# Fitting a helical minibinder to a Rieske domain

How does a small protein grip a surface that is oily in one place and charged in the next? This site, on a Rieske domain-containing protein from an unclassified Mycobacterium, mixes valines, a methionine and prolines with acidic side chains and a polar stretch of histidines and arginine. A binder has to cover the nonpolar parts without stranding the polar ones.

The target: MTAADAGRWQAVLGDATALPAEGQSCVYEADGRRIAVFNVGGELHAIDDTCTHRPASLSEDGELDDGVLVCGWHGSMFELATGKNVGPPACDALRTYDLEIDDSVLAVERG

The starting minibinder, 70 residues long: SMEFFSEEEAKEFKEEIKEIGFEEFLEIFKERLKEWKEYAKENLGEKTLKYFNKYVNAQRKILDELKAQN

Computed backbone of the complex, before any changes:
């Protein structure tokens, strides 16, 4: 009882064998959120899949270039590692998640 | 495969901003623009910087048009 004790949102995404391989991404729906996981250079990055401007899928409709995620609808940009908004028209950051991995994958929203 | 705003996309953007709150969005955009441009110059690769400049310039033109209508 660690993240739940701190009041942070968390949910089980699924089985650890379903995580994306290098250079790939997967989308999970868990507890009302749509979460994309990207595998870049062997590192897993978990973020909201939905652009903060319009409900575009960043993994399906977007493009990743040099660690910057570009929304395919109107060009909003986000830093993958931090979720920071780095280009308009979105003005808010993406939520990002830490992953706790054993037999299953637990996503814990970062503070 | 990122393309510059079409006229249909520009129209959709205008309608969207009016729904959300044009004056609020415009104020945020003006406040954040320097930060976005500084990040882009320091951190984006050539391809992404080209897209950034095209999108930002198109968005500024649309916002200027909407402001001039009142």

Every structure and binding outcome here was computed, and none was measured. A script chose the edits, all on the binder, and made each candidate from the best design so far.

At the start, the binder's first helix faced target His53, Arg54 and Pro89. Its second ran along the target from Asn85 to Cys91, and its third reached across target Asp65, Met77 and His74.

## 1. F29E and Y51W

Binding was evaluated for F29E with Y51W, and the pair was predicted to hurt it. Binder Phe29, on helix 2, had rested against target Pro88, while Tyr51, on helix 3, only grazed target Glu63 and Met77. The candidate could not be placed reliably, so its contacts are unknown. A charged glutamate is a plausible mismatch for a proline ring, but the bulkier tryptophan could also have contributed.

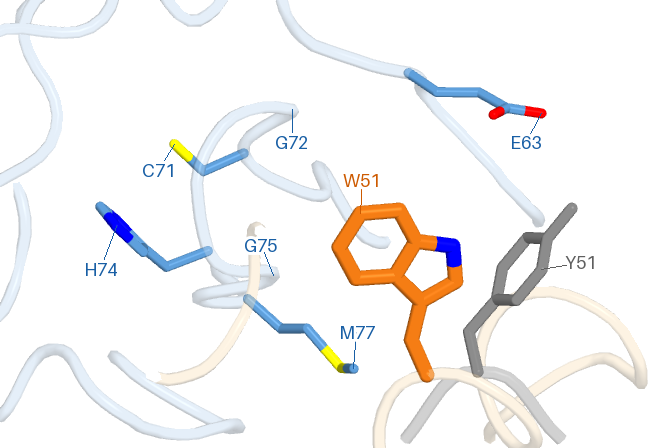
Y51W near target Glu63, His74 and Met77, with the old side chain gray, the new one orange and target residues blue. Throughout, dashed lines are the polar contacts of just the one model drawn; the discussion ignores those that don't recur across predictions.

## 2. E12Q and F13Y

All told, the E12Q and F13Y candidate was predicted to bind far more weakly. On helix 1, Glu12 had brushed target Arg54 and His74, and Phe13 had leaned on target Pro89. No dependable complex emerged. Removing a charge near an arginine or adding a hydroxyl beside a proline might each be costly.

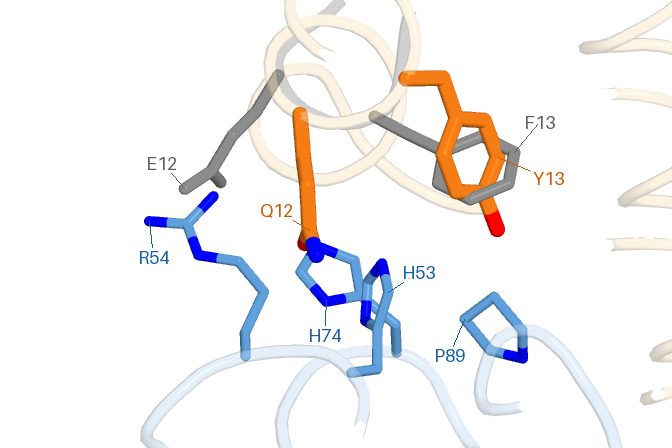
E12Q and F13Y laid onto the earlier design's pose, with target His53, Arg54, His74 and Pro89.

## 3. E12I and F25I

For predicted binding, E12I with F25I was detrimental. Ile12 settled against target His74, but on helix 2, Ile25 lost the phenylalanine's faint touch on target Pro89 and Cys91. Binder Trp36 also let go of target Cys91, and Gln59 of target Pro88. The new nonpolar contact apparently did not make up for loosening around the proline loop.

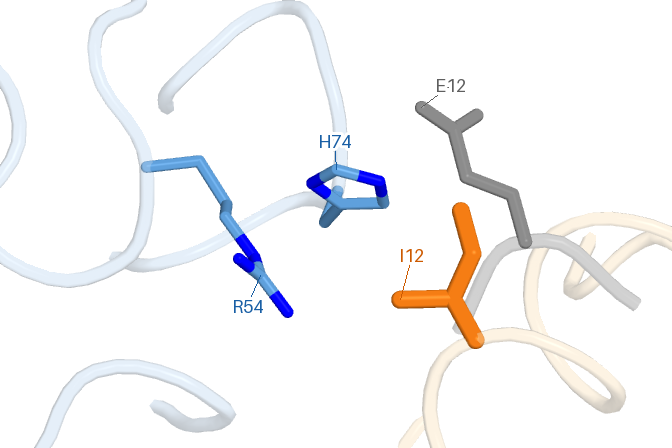
E12I beside target Arg54 and His74.

## 4. E16Q, F25L and Y55F

E16Q, F25L and Y55F together came out negative for computed binding. Binder Glu16 had hydrogen-bonded to target His53 and formed a salt bridge with Arg54, a charge pairing that glutamine cannot make. Binder Phe25 had skimmed target Pro89 and Cys91, and Tyr55 had covered target His74 and Gly75. With the new arrangement uncertain, the lost charge was only one suspect.

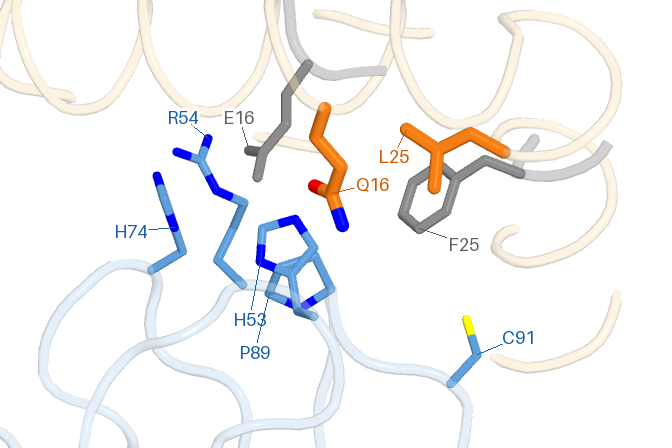
E16Q and F25L laid onto the earlier design's pose, with target His53, Arg54, His74, Pro89 and Cys91.

## 5. E3K, L44M and G45S

Compared with the best design so far, the candidate with E3K, L44M and G45S was predicted to bind tighter. In the loop after helix 2, Leu44 had reached only target Val68, whereas the longer, flexible Met44 also reached Met77 and Val86. Ser45 added a hydrogen bond to target Asp65, using a hydroxyl that glycine lacks. Position 3 stayed clear of the target. The loop edits offered the likeliest explanation, though neither was tested alone. All three edits were carried forward.

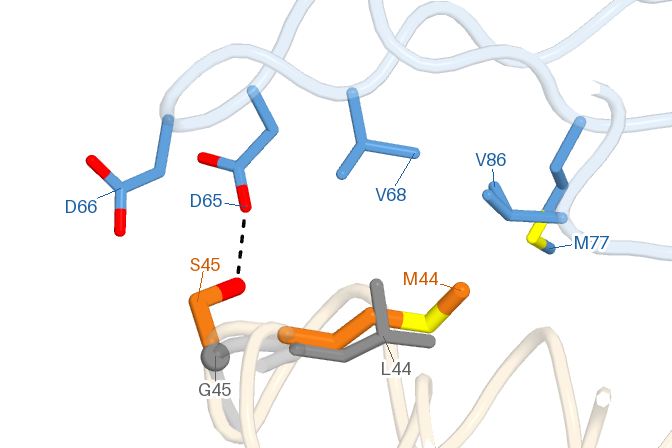
L44M and G45S with target Asp65, Val68, Met77 and Val86.

## 6. E9P and E16L

E9P with E16L badly hurt predicted binding. Glu9 had brushed target Trp73 and Glu16 had paired with target Arg54, but neither replacement held any contact. The binder moved: Glu12 took up a salt bridge with Arg54, while Phe13 left target Pro89. Proline may have disturbed helix 1, and leucine offered nothing to complement the arginine's charge.

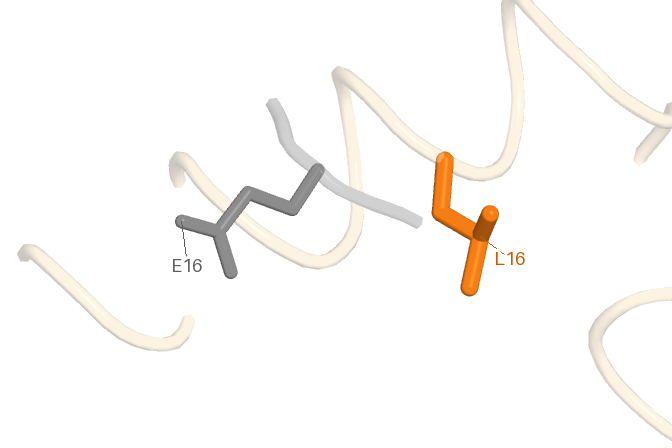
E16L with the old binder laid onto the new pose, and no target residue close enough to draw.

## 7. R32N, Y39L and Y55N

The R32N, Y39L and Y55N candidate was expected to bind much more weakly. Binder Arg32 had hydrogen-bonded to target Asn85 and the backbone of Cys91. Binder Tyr39 had bonded to target Glu79 while lying against Val86, and Tyr55 had covered target His74 and Gly75. The model found no trustworthy placement. Shortening all three side chains probably removed too much reach and surface at once.

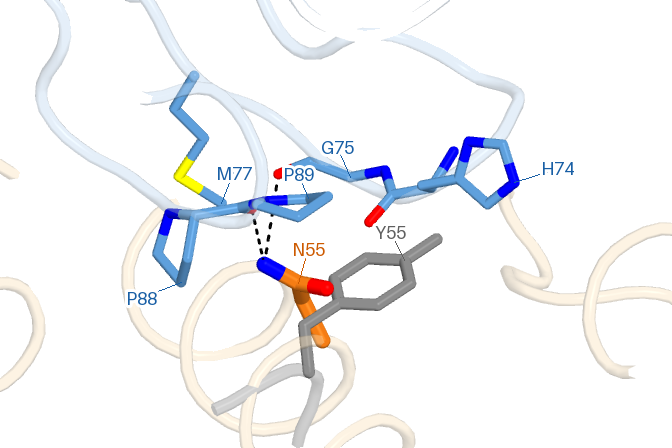
Y55N near target His74, Gly75, Met77, Pro88 and Pro89.

## 8. I17V and Y55W

I17V with Y55W was detrimental to modelled binding. Position 17, on helix 1, made no lasting contact in either form, and Trp55 covered target His74 and Gly75 just as the tyrosine had. The contacts did not explain the decline.

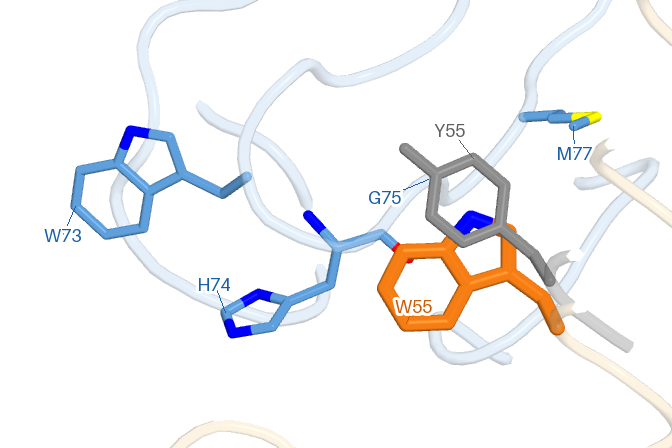
Y55W near target Trp73, His74, Gly75 and Met77.

## 9. Y51Q and N70Q

The computed outcome for Y51Q with N70Q was essentially flat. Binder Tyr51 had only grazed target Met77, and Gln51 made similarly light contact with target Glu63, Val70 and Met77. The binder's last residue stayed off the target, and Glu16 lost its salt bridge to target Arg54. The ring at position 51 seemed to contribute little in this design, and the edits were not kept.

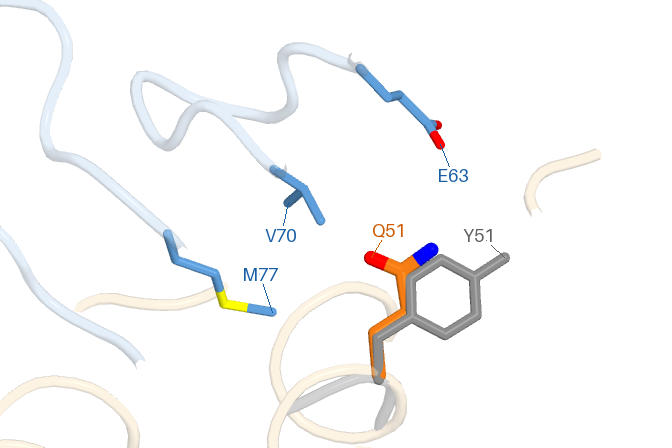
Y51Q beside target Glu63, Val70 and Met77.

## 10. I28E and Y55W

Against the best design so far, I28E with Y55W was predicted to bind more weakly. Trp55 spread beyond target His74 and Gly75 to Val70, Gly72 and Met77. On helix 2, however, Ile28 had nestled against target Cys91, which Glu28 hardly reached. Binder Arg32 also lost its bond to the backbone of target Asn85, and Met44 left target Val68. Wider coverage in one place may have been outweighed by these losses.

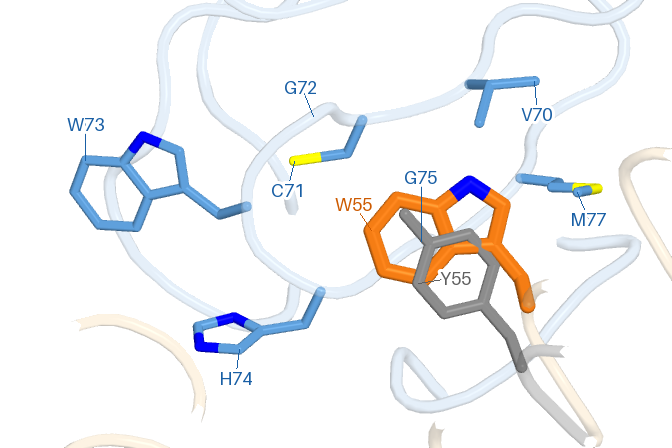
Y55W among target Val70, Gly72, His74, Gly75 and Met77.

## 11. E16D and K47R

E16D with K47R neither helped nor hurt predicted binding. Asp16 kept the salt bridge to target Arg54 and added a hydrogen bond to His53. On helix 3, Arg47 paired with target Glu63 as the lysine had. Both edits preserved charge, which may be why they were tolerated, but neither was carried forward.

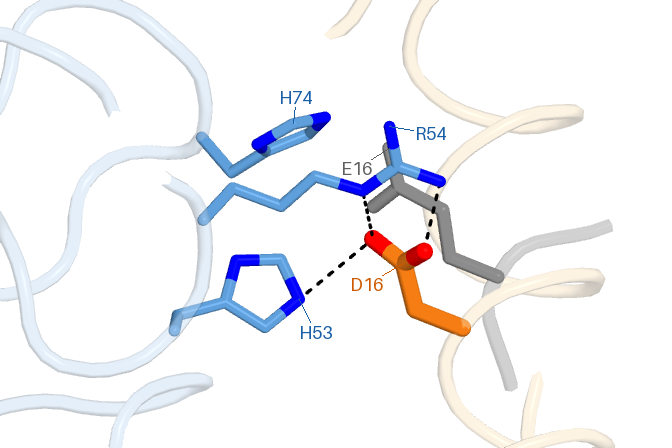
E16D with target His53, Arg54 and His74.

## 12. F4E and Y55W

All told, the F4E and Y55W candidate was predicted to bind more strongly. Position 4, in the opening loop, held no contact before or after, and Trp55 lay against target His74 but left Gly75. Binder Tyr51 now settled onto target Val70 and Gly75, and Lys3 met target Trp73, although Phe13 and Gln59 lost proline contacts.

Y55W had also appeared in two weaker candidates, so tryptophan could not simply take the credit. Its effect may have depended on the accompanying edit. Both edits were kept.

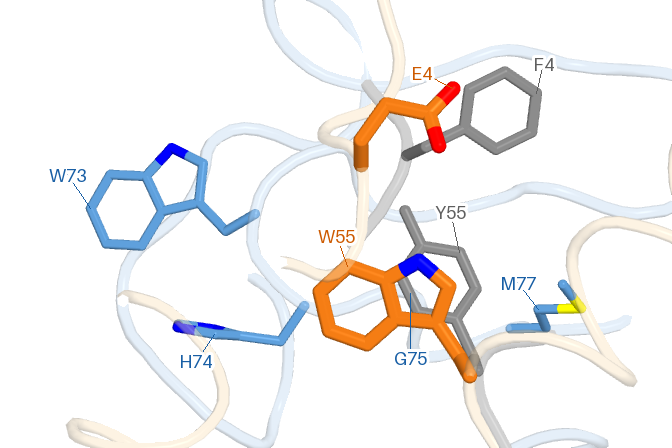
Y55W and F4E, with target Trp73, His74, Gly75 and Met77.

## 13. E9D and E46K

For predicted binding, E9D with E46K was beneficial. Asp9 brushed target Trp73 and His74, where the glutamate had made no lasting contact. Position 46, on helix 3, stayed off the target, while Met2 left target Val70 and Lys3 left Trp73. These small changes did not account for the gain, although a lysine might suit the target's nearby acids at a distance. This became the best design so far.

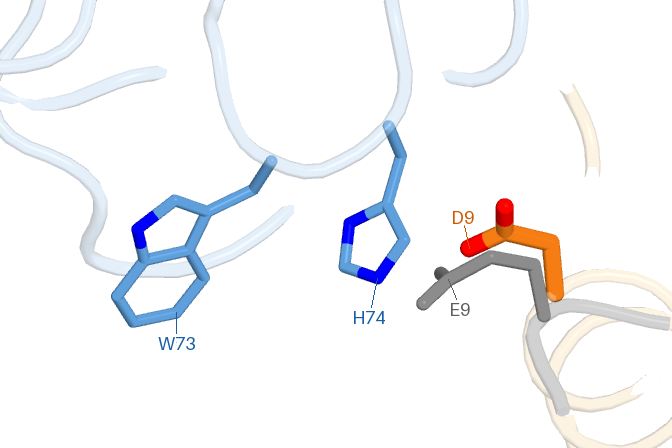
E9D beside target Trp73 and His74.

## 14. M2I and Y51Q

Computed binding for M2I with Y51Q was sharply worse. Ile2 lost the methionine's contact with target Glu63. Binder Tyr51 had by now spanned target Val70, Gly75 and Met77, and Gln51 retained only Met77. Binder Glu12 and Glu16 lost hydrogen bonds to target His74 and His53, respectively, despite new salt bridges to Arg54. Y51Q had been tolerated in candidate 9, but the ring now seemed to have more to lose.

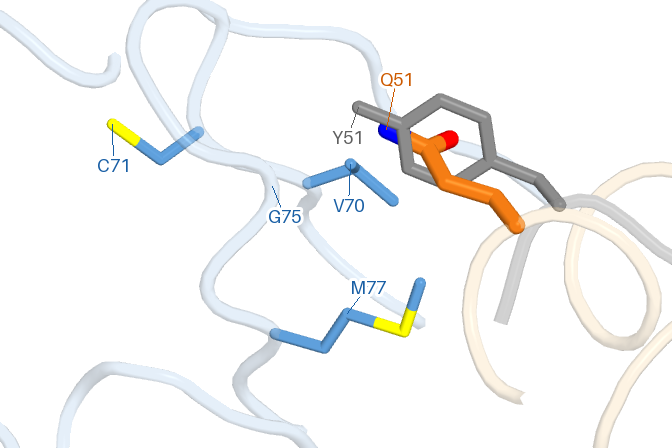
Y51Q near target Val70, Cys71, Gly75 and Met77.

## 15. I28E and Y51Q

Relative to the best design so far, I28E with Y51Q was predicted to bind far more weakly. Gln51 again kept only target Met77, Glu28 lost target Cys91, and neighboring Phe29 came off target Pro88. The bonds to both target histidines again gave way as salt bridges to Arg54 formed. Putting polar side chains on two largely nonpolar patches probably loosened the fit.

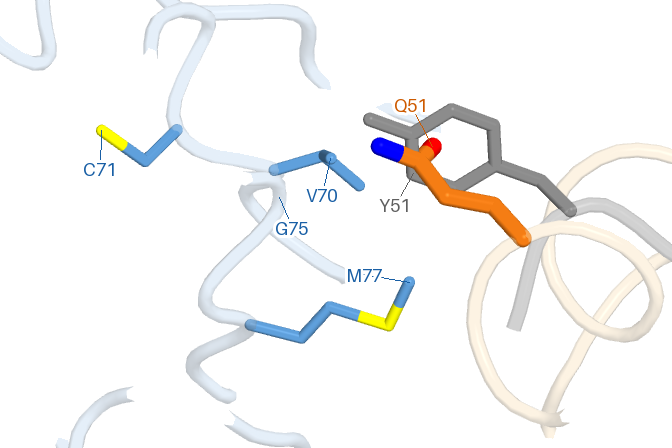
Y51Q with target Val70, Cys71, Gly75 and Met77.

## 16. E16Q and F29S

E16Q with F29S was predicted to hurt binding severely. Gln16 lost the hydrogen bond to target His53, and little Ser29 no longer reached target Pro88. The binder sat differently, with Ile28 off target Cys91 and Arg32 parted from the backbone of target Asn85. As in candidate 1, removing Phe29 accompanied a decline, suggesting that its ring helped seat helix 2, though E16Q may have shared the blame.

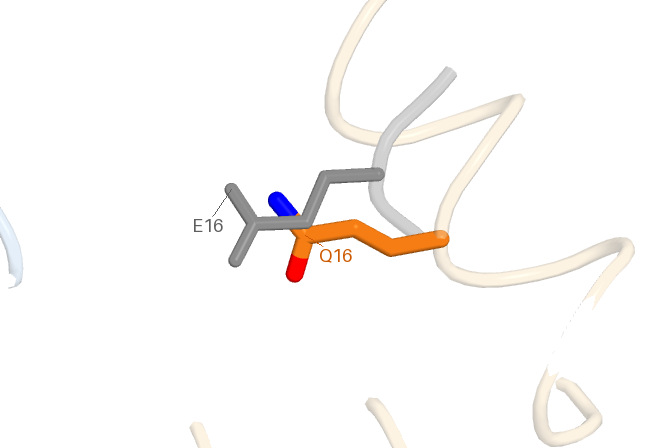
E16Q with the old binder laid onto the new pose, and no target residue within drawing range.

## 17. Y51Q and Q59E

The Y51Q and Q59E candidate was expected to bind more weakly. On helix 3, position 59 skimmed target Pro88 and Pro89 in either form. Gln51 once more gave up target Val70 and Gly75, and the binder lost its histidine hydrogen bonds and Ile28's hold on target Cys91. Seeing this pattern with three different partner edits pointed toward Y51Q as the common cause.

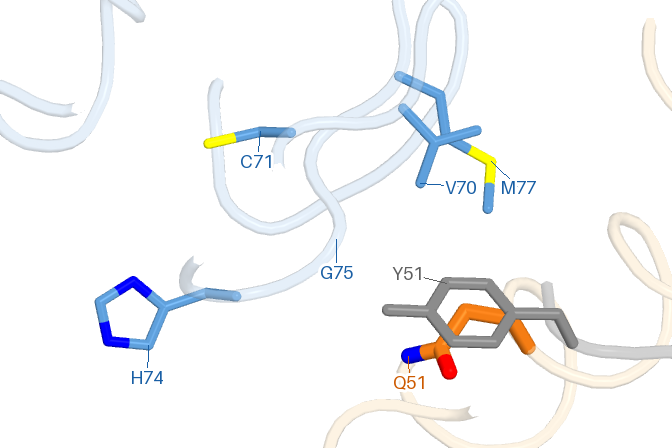
Y51Q near target Val70, His74, Gly75 and Met77.

## 18. E16S and Y39F

E16S with Y39F was detrimental to predicted binding. Ser16 still touched target His53 but made no hydrogen bond. Phe39 stayed against target Glu79 and Val86, but had no hydroxyl to bond with the glutamate. Nonpolar contacts gained by binder Met2 and Phe13 apparently did not repay the lost polar ones.

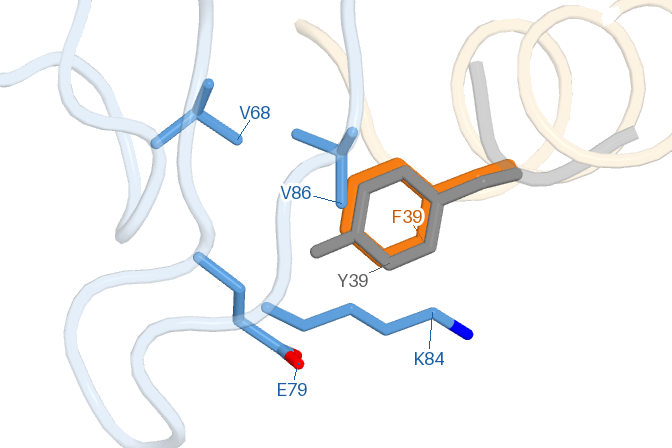
Y39F with target Val68, Glu79, Lys84 and Val86.

## The resulting design

Candidate 13 was the best overall, carrying E3K, F4E, E9D, L44M, G45S, E46K and Y55W. It was predicted to bind far better than the starting design, with a confidently modelled interface.

Its sequence: SMKEFSEEDAKEFKEEIKEIGFEEFLEIFKERLKEWKEYAKENMSKKTLKYFNKWVNAQRKILDELKAQN

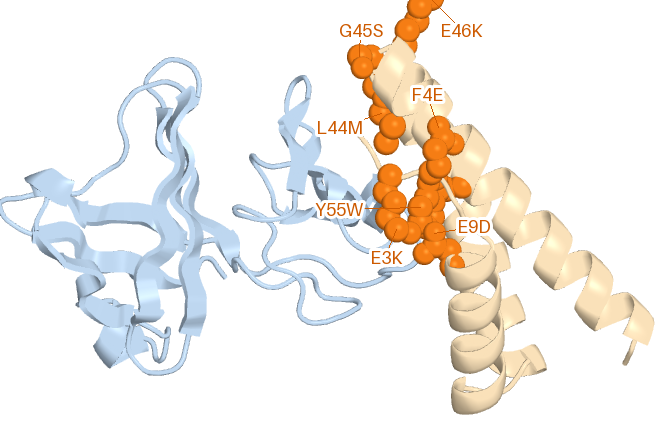
The whole final complex, with the target pale blue, the binder pale orange and side chains that differ from the start as orange spheres.

## What this target wants

The predictions favored nonpolar cover for the target's proline loop: binder Ile28 on Cys91, Phe29 and Val56 on Pro88, and Trp36 along Val86, Gly87, Pro88 and Cys91. Around target Met77, they favored a flexible methionine at binder position 44 and aromatic rings at 51 and 52. Target His74 accepted tyrosine or tryptophan at binder position 55, depending on context.

Polar partners completed the modelled interface. Binder Arg32 bonded to target Asn85 and the Cys91 backbone, Tyr39 to target Glu79, and Ser45 and Thr48 to target Asp65. Binder Glu12 and Glu16 met the target's histidines, Glu35 paired with target Lys84, and a positive side chain at 47 paired with target Glu63.

The predictions argued against removing the acid at binder position 12 or 16, putting polar residues at 28 or 29, dropping the hydroxyl at 39, or shrinking Tyr51 once it lay across the target. Because every candidate combined edits, these remain inferences about individual positions.